The target is a dimethyladenosine transferase from Actinomycetota.

Target sequence: MKKSRVVSATRFIPAAPEVIFDLLADPREHARFDGSGTLQEVQRAPARLFKGATFTMGMKIGRRYHTKNTVVVFEENRAIAWHHFAQFVWRYDLVPAEGGTTLTESFDYSKPWGRLIERFGWPERNRVNMEATLRRIEEVVTSPS

Starting minibinder sequence: DEEEEIEEMVEEIVEIVEEYKGEEDPEEIAKEIMEIVRFMSSDYELTLKMLKRLAKELAKISPEIARILESRIDSLEEYYEEDQ

Predicted complex (target, then binder):
């Protein structure tokens, strides 16, 4: 009855899947590539993520708050996903391609609460931020700095 | 303007619960309310304000969900008092 609510962004990145996946699996690296500009710091996390791991990130949207994430998909070098609030799911899929990786980020807001965030324009804002995230991931993994 | 946004959020949440109560466990609904309000509200005092208003409004459509939400609010207050 409810329609599917997913936004996604895809980008080819000239880096091996392992390089990109290691970045995604390290919560302390997330602020380096976060396209929203709201991610501040890690409050609590393991050194490397794993299926079922929880990690808590500091955020700032006007005011500071924390968001707890739980990893629900962890397929080494292929896919990683977590949910945070309202059971919405963030997911990355890595598909090897000639010379690099095709990286897709998806934000799934199909849960009933998706109507709330849709009314306030978050899905399109998130889609735009996801395009920026993918560009920043490329910058991080292709720049040795 | 902040008060106006809070009113709009509370109204939308109540409408969603009205449409979806009976389809899901009241405990799960209350948990989800706690999660989305905590994310949409940036600090403890605002979060409590929204949750208490929601419990009051939800009592009109589902006393069971409201009671569960009130219990979770009490637990949240207890936690923060211990961390003071």
């Amino acid at each position: 009855m409810k329609k599917s609510r997913v936004v996604s962004a895809t980008r080819f990145i000239p880096a091996a899947p392992e390089v990109i996946f290691d970045l995604l699996a390290d919560p302390r690296e997330h602020a380096r590539f976060d396209g929203s500009g709201t991610l501040q710091e890690v409050q609590r996390a393991p050194a490397r993520l794993f299926k079922g791991a929880t990690f808590t990130m500091g955020m700032k949207i006007g005011r500071r708050y924390h968001t707890k994430n739980t990893v629900v998909v962890f397929e080494e070098n292929r896919a990683i996903a977590w949910h945070h609030f309202a059971q919405f799911v963030w997911r990355y899929d890595l598909v090897p391609a000639e010379g690099g990786t095709t990286l897709t980020e998806s934000f799934d807001y199909s849960k009933p609460w998706g109507r709330l965030i849709e009314r306030f324009g978050w899905p399109e804002r998130n889609r735009v931020n996801m395009e920026a995230t993918l560009r920043r991931i490329e910058e991080v993994v292709t720049s040795p700095s | 303007d902040e008060e106006e946004e809070i009113e709009e959020m509370v109204e939308e949440i109540v409408e969603i619960v009205e449409e979806y109560k009976g389809e899901e466990d009241p405990e799960e609904i209350a948990k989800e309310i706690m999660e989305i309000v905590r994310f949409m509200s940036s600090d403890y005092e605002l979060t409590l304000k929204m949750l208490k208003r929601l419990a009051k409004e939800l009592a009109k459509i589902s006393p069971e969900i409201a009671r569960i939400l009130e219990s979770r609010i009490d637990s949240l207050e207890e936690y923060y008092e211990e961390d003071q």

All structures and binding effects described here are computed predictions, and none comes from a laboratory measurement.

What does E32D+I36N do to binding? In the binder's second helix, E32 hydrogen-bonds to target W113, while I36 rests against target F85, W113 and L116. The pair is predicted to impair binding, so the starting design stays. The variant has no reliable docked position, but a polar asparagine is plausibly a poor partner for those greasy side chains.

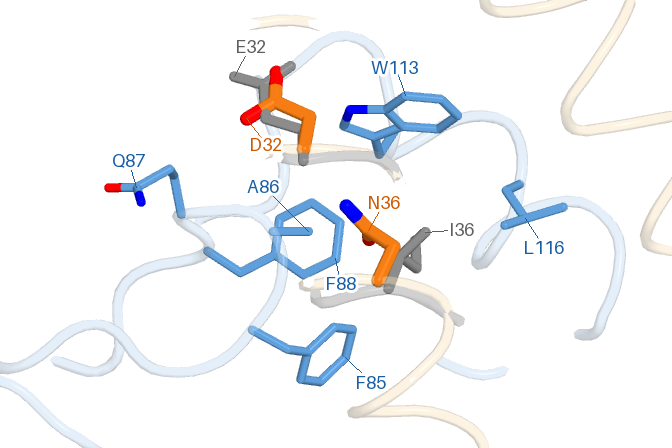
I36N and E32D, overlaid on the earlier pose near target F85, W113 and L116, with old side chains gray, new ones orange and target residues blue. Dashes in these pictures mark polar contacts in a single prediction; the text counts only contacts that most of the models share.

Does E12L damage binding? E12, in the binder's first helix, forms salt bridges with target R115 and R119 and touches L116. It doesn't: predicted binding improves, making this the best design so far. Leucine lies against the same residues, while binder E8 and E15 pick up salt bridges to R119 and R115, respectively. Leucine probably suits L116 and the arginines' hydrocarbon stems, leaving their charged tips to its neighbors.

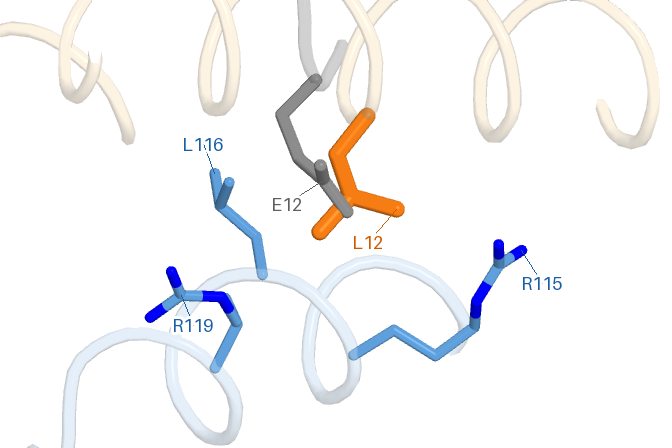
E12L beside target R115, L116 and R119.

Is E15Q+I16V+F39L likely to be harmful? Binder E15 pairs with target R115, I16 touches target P112, W113 and R115, and F39 meets target I61, Y65, F85 and W122. Yes, predicted binding is far worse, and the variant is dropped. No dependable pose emerges. Removing a charge while shrinking hydrophobic side chains could be costly, but the effects cannot be separated.

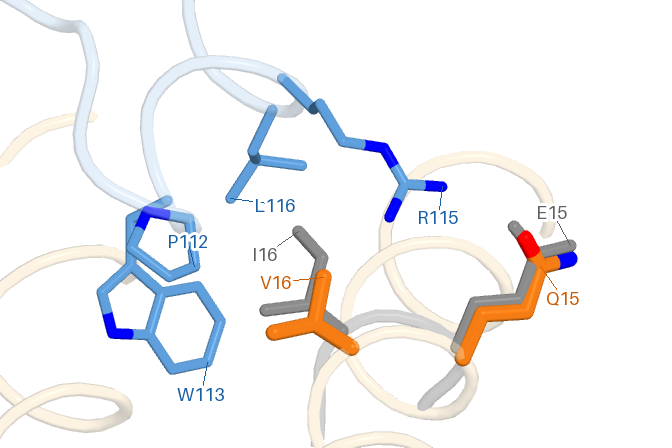
I16V and E15Q, overlaid on the earlier pose near target P112, W113 and R115.

How does F39Q+T47L affect binding? Binder F39 sits on the largely aromatic patch just described, while T47, in the third helix, has no lasting target contact. The pair enhances predicted binding, and both changes are kept. Q39 still touches target Y65, F85 and W122 but loses I61, and L47 stays off the interface. A ring seems dispensable at 39, though these contacts don't explain the gain.

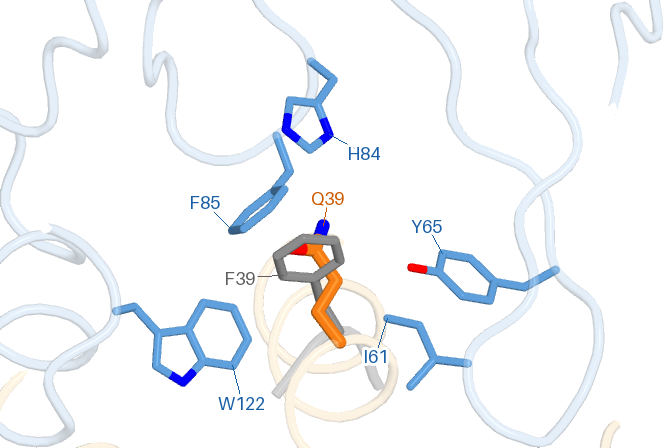
F39Q among target I61, Y65, F85 and W122.

Does M40L+Y79E hurt binding? Binder M40, in the second helix, touches target L116, F120 and W122, while Y79, in the fourth, has no consistent partner. It does: modelled binding suffers, and neither change is kept. L40 reaches only W122, binder E8 loses target F120, and E79 makes no lasting contact. Thinner packing in this particular design may be responsible.

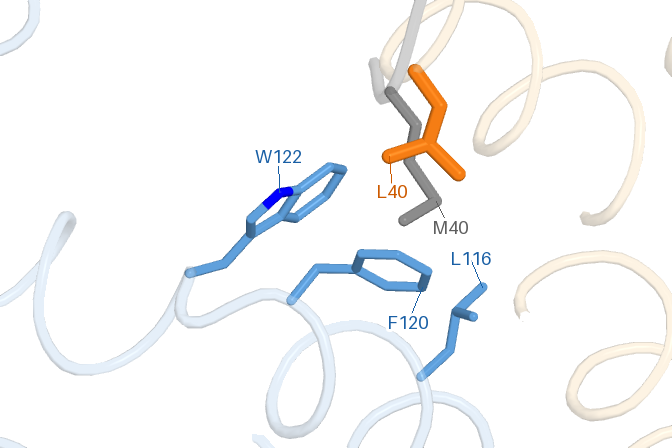
M40L near target L116, F120 and W122.

Is M9F+E32M+E35L likely to harm binding? Binder M9 touches target F120, E32 hydrogen-bonds to target W113, and E35 leans on target F85. Yes, the prediction is weaker binding, so the variant is set aside. F9 contacts target L116 and F120, M32 meets target F85, Q87 and W113, and L35 shifts to target Y65. The added hydrophobic surface may not repay the loss of the hydrogen bond and of some packing by binder E8 and M40.

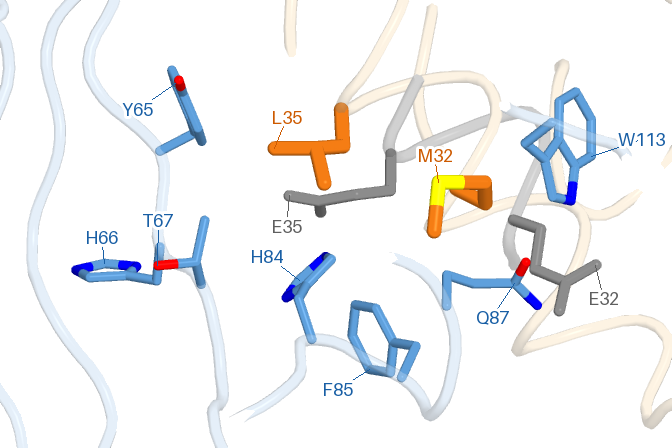
E32M and E35L with target Y65, F85, Q87 and W113.

What happens to binding with E19F+I36L? Binder E19 forms a salt bridge with target R115, and I36 nestles against target F85, W113 and L116. Predicted binding is severely impaired, and the pair is discarded. The binder cannot be placed with confidence. Phenylalanine cannot make the salt bridge, and leucine branches differently from isoleucine, so either change could be at fault.

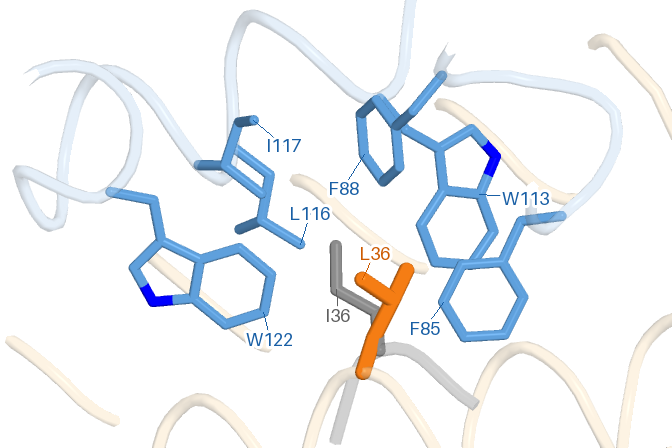
I36L among target F85, F88, W113, L116, I117 and W122.

Does E19Q+I33V+Y80T damage binding? Binder E19 pairs with target R115, I33 touches target W113, and Y80 lies against target R63. It does: predicted binding suffers badly, and nothing is carried forward. Without a trustworthy pose, the cause is uncertain. This variant and the previous one both remove the charge at 19, hinting that it matters.

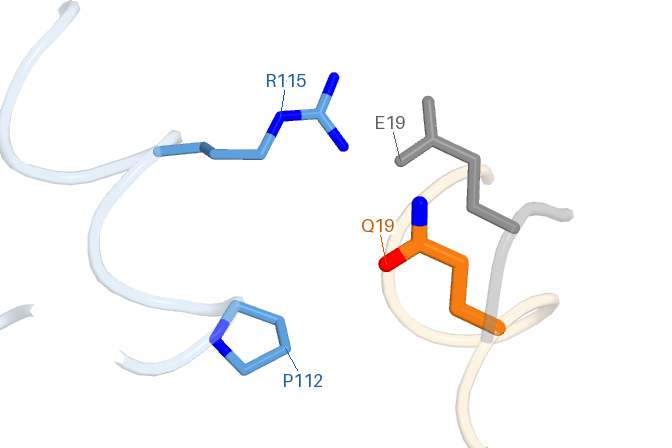
E19Q beside target P112 and R115.

Is Y79E alone likely to be harmful? This binder tyrosine has no regular contact with the target. No, it is predicted to be about neutral, and the best design so far stands. The glutamate finds no partner either. This points to M40L as the likelier source of the earlier M40L+Y79E loss, at least in that sequence background.

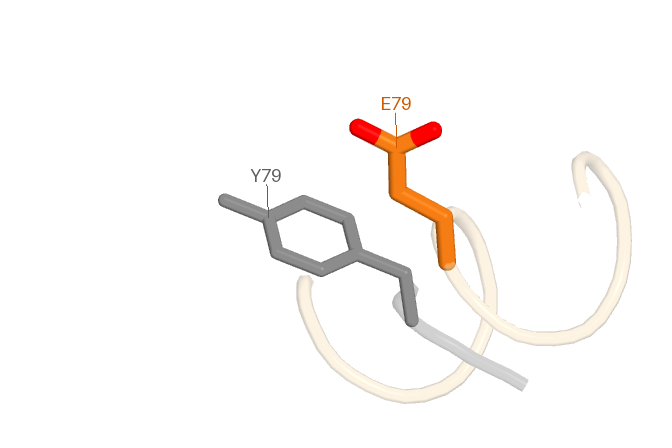
Y79E, with no target residue near enough to draw.

What does I13P+I33L do to binding? Binder I13 touches target W113 and L116 from the first helix, and I33 meets W113 from the second. The pair impairs computed binding and is dropped. The binder docks differently, with P13 touching only W113 and L33 reaching W113 and L116. Proline lacks the backbone hydrogen-bond donor that a helix relies on, so it may distort the first helix.

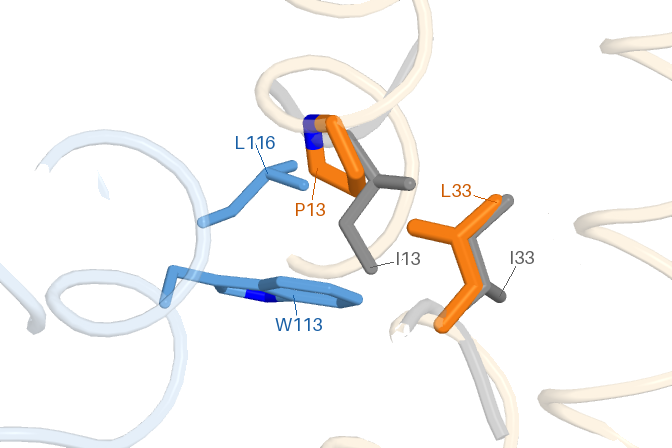
I13P and I33L near target W113 and L116, with the old binder overlaid on the new pose.

Does E8I weaken binding? Binder E8 makes a salt bridge with target R119 and rests on F120. It does: predicted binding suffers, so E8 stays. Isoleucine only grazes those residues, apparently giving up a charge pair without gaining useful packing.

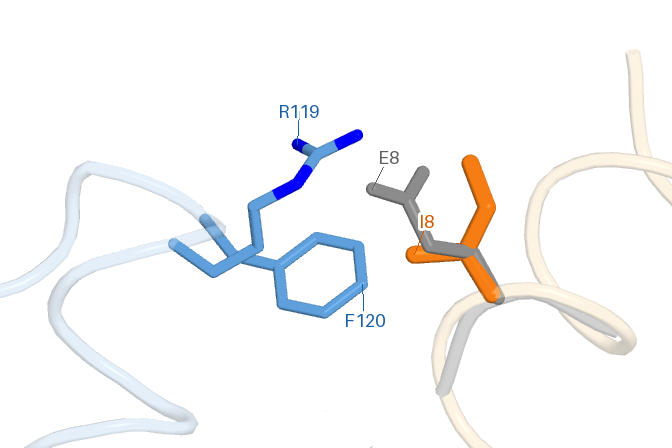
E8I beside target R119 and F120.

Is L12D+Q39Y likely to be harmful? Binder L12 covers target R115, L116 and R119, while Q39 meets target Y65, F85 and W122. Yes, binding is expected to weaken, and the pair is rejected. D12 touches L116 and pairs with R119, but binder E8 and E15 lose their salt bridges. Y39 trades target Y65 for I61. An acid at 12 seems to undo the arrangement that leucine allows, though the tyrosine may contribute.

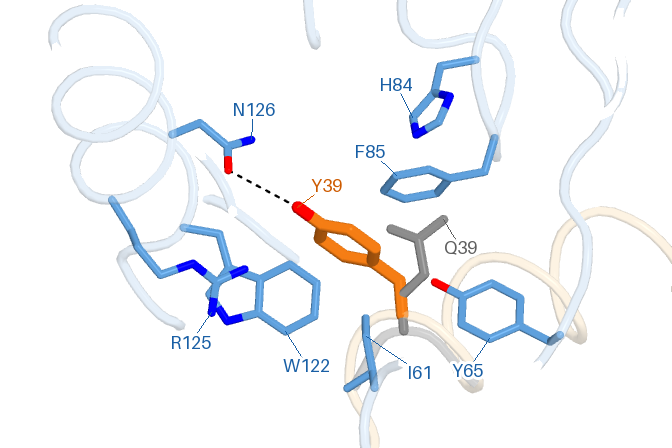
Q39Y among target I61, Y65, F85 and W122.

How does E5F+Y20D+I36T affect binding? Binder E5 just brushes target F120, Y20 lies on target P112 and W113, and I36 contacts target F85, W113 and L116. Predicted binding falls sharply, and the variant is dropped. F5 settles against F120, but D20 loses its hold on the target and T36 keeps only L116. Stripping packing from around W113 is a likely cause.

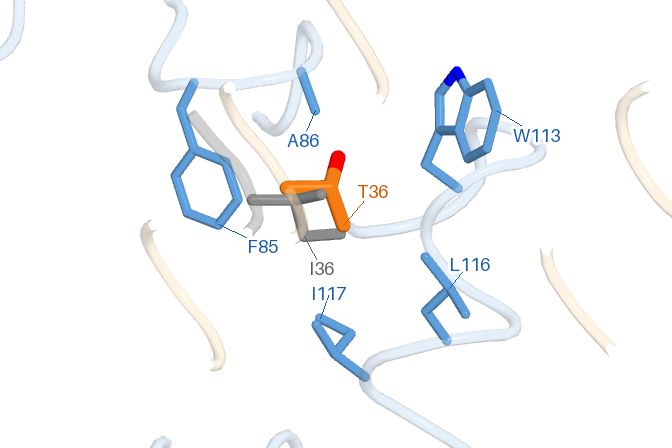
I36T near target F85, W113, L116 and I117.

Does E5F+I33G+E77K damage binding? Binder E5 hardly reaches target F120, I33 touches target W113, and E77 is off the interface. It doesn't: predicted binding improves, and this becomes the best design so far. F5 packs against F120, G33 only skims W113, and K77 has no lasting partner. Other contacts shift, with binder E19 gaining target P112 and binder M40 losing target L116. The aromatic contact at 5 may help, as may the extra room beside W113, but neither change is tested alone.

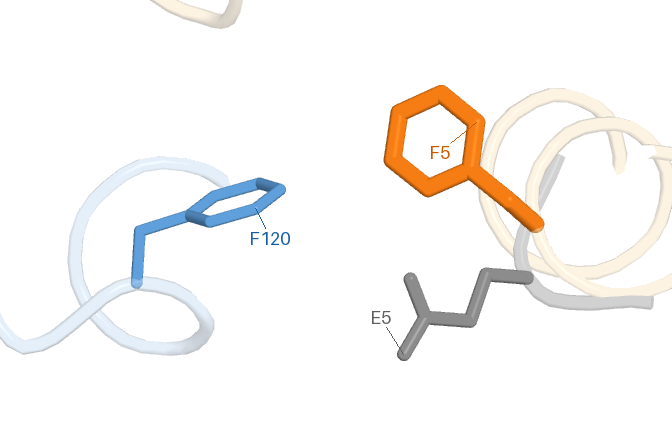
E5F beside target F120, with the old binder overlaid on the new pose.

Is E32R likely to harm binding? Binder E32 now touches target A86 as well as hydrogen-bonding to W113. No, the predicted effect is roughly neutral, and the change is not adopted. Arginine hydrogen-bonds to the backbone of target F85 and lies along F85, Q87 and W113. Exchanging one hydrogen bond for another may explain why the charge reversal is tolerated.

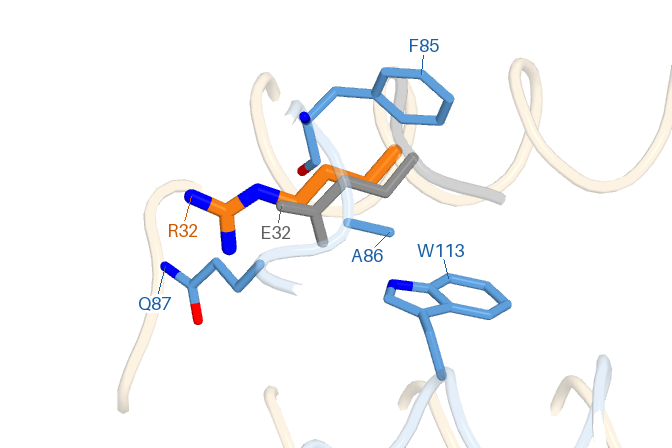
E32R with target F85, A86, Q87 and W113.

What does V17F+E19D+E24Y do to binding? Binder V17 touches target W113, E19 engages target P112 and R115, and E24 sits in a loop without a target partner. The combination impairs modelled binding and is left behind. F17 and D19 keep the old contacts, and Y24 hydrogen-bonds to target K111. Binder I29 gains a backbone hydrogen bond to W113 as binder E32 loses its own bond there. These trades don't clearly explain the decline.

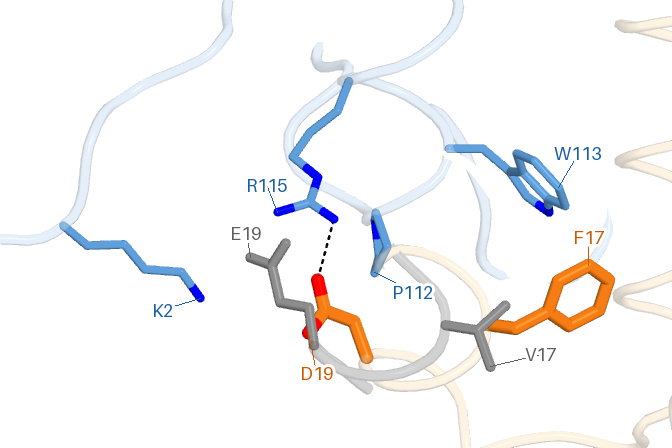
E19D and V17F near target P112, W113 and R115.

Does E15D+G33S+E35W hurt binding? Binder E15 pairs with target R115, G33 is barely in reach of target W113, and E35 touches target F85. It does: predicted binding suffers, and the best design so far is unchanged. S33 meets W113 and W35 spreads over target Y65, F85 and W122, but D15 loses the salt bridge and binder R38 comes close to target R63. The shorter acid and the repulsion between arginines may outweigh the new packing.

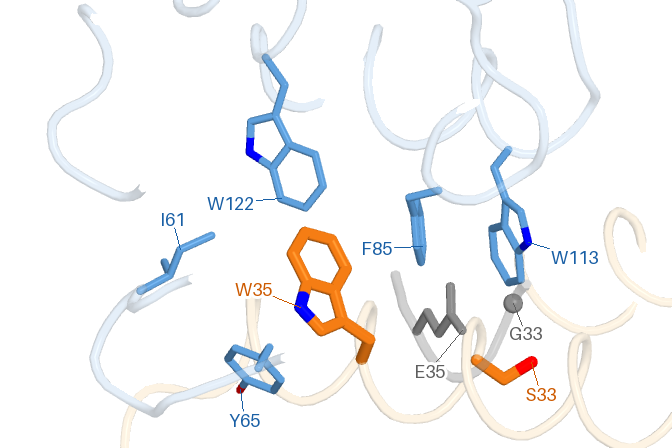
E35W and G33S with target Y65, F85, W113 and W122.

Is E32D+M40L likely to be harmful? Binder E32 contacts target A86 and W113, while M40 now touches only target F120. No, it is predicted to be beneficial, and both changes are kept. D32 rests on target F85 and A86 and hydrogen-bonds to the A86 backbone, and L40 reaches target L116, F120 and W122. Each change appeared earlier in a losing variant, so context probably matters: D32 now has I36 nearby instead of asparagine, and L40 broadens the packing where it previously narrowed it.

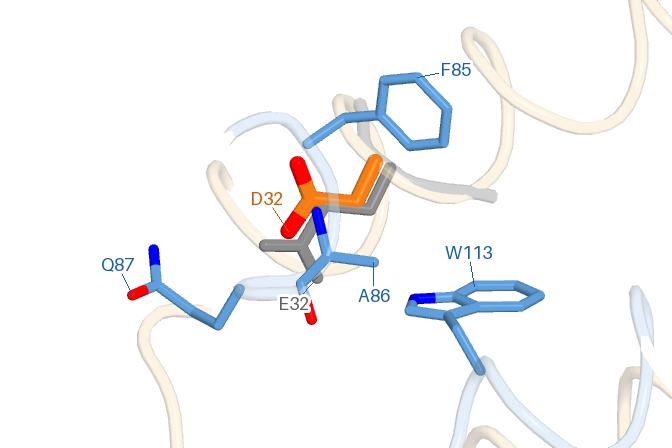
E32D beside target F85, A86, Q87 and W113.

That variant is the best overall. It carries E5F+E12L+E32D+I33G+F39Q+M40L+T47L+E77K, has a confidently modelled interface, and is predicted to bind far better than the starting design.

Final sequence: DEEEFIEEMVELIVEIVEEYKGEEDPEEIAKDGMEIVRQLSSDYELLLKMLKRLAKELAKISPEIARILESRIDSLKEYYEEDQ

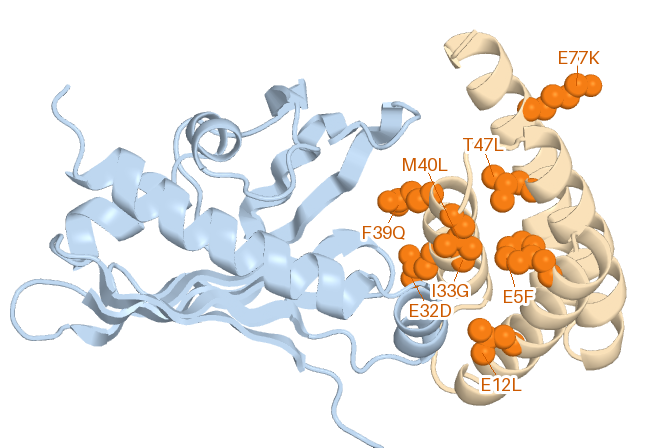
The whole final complex, with the target pale blue, the binder pale orange and side chains that differ from the start shown as orange spheres.

So what does this target want from a binder? The predictions favor a pair of helices with a hydrophobic face covering target F85, P112, W113, L116, F120 and W122. Binder I13, I16, V17, Y20 and I29 gather around W113, while binder F5, M9 and L40 cover F120. Isoleucine at binder position 36 spans the middle of this surface. Every variant replacing it fares worse, although always alongside other changes.

At target R115 and R119, the predictions favor leucine at binder position 12, flanked by glutamates at 8, 15 and 19 that reach the charges. Single changes support L12 and E8 most directly. Polar side chains suit the other edge, where binder D32 hydrogen-bonds to the target backbone, Q39 hydrogen-bonds to target Y65, and D83 pairs with target R63. Glycine is enough at binder position 33.

The same predictions argue against an acid at binder position 12, neutralizing or shortening the flanking glutamates, proline within the first helix, and small polar residues at 20 or 36. They also give no support to adding hydrophobic residues indiscriminately, since variants placing them at 8, 19, 32 or 35 all lose ground.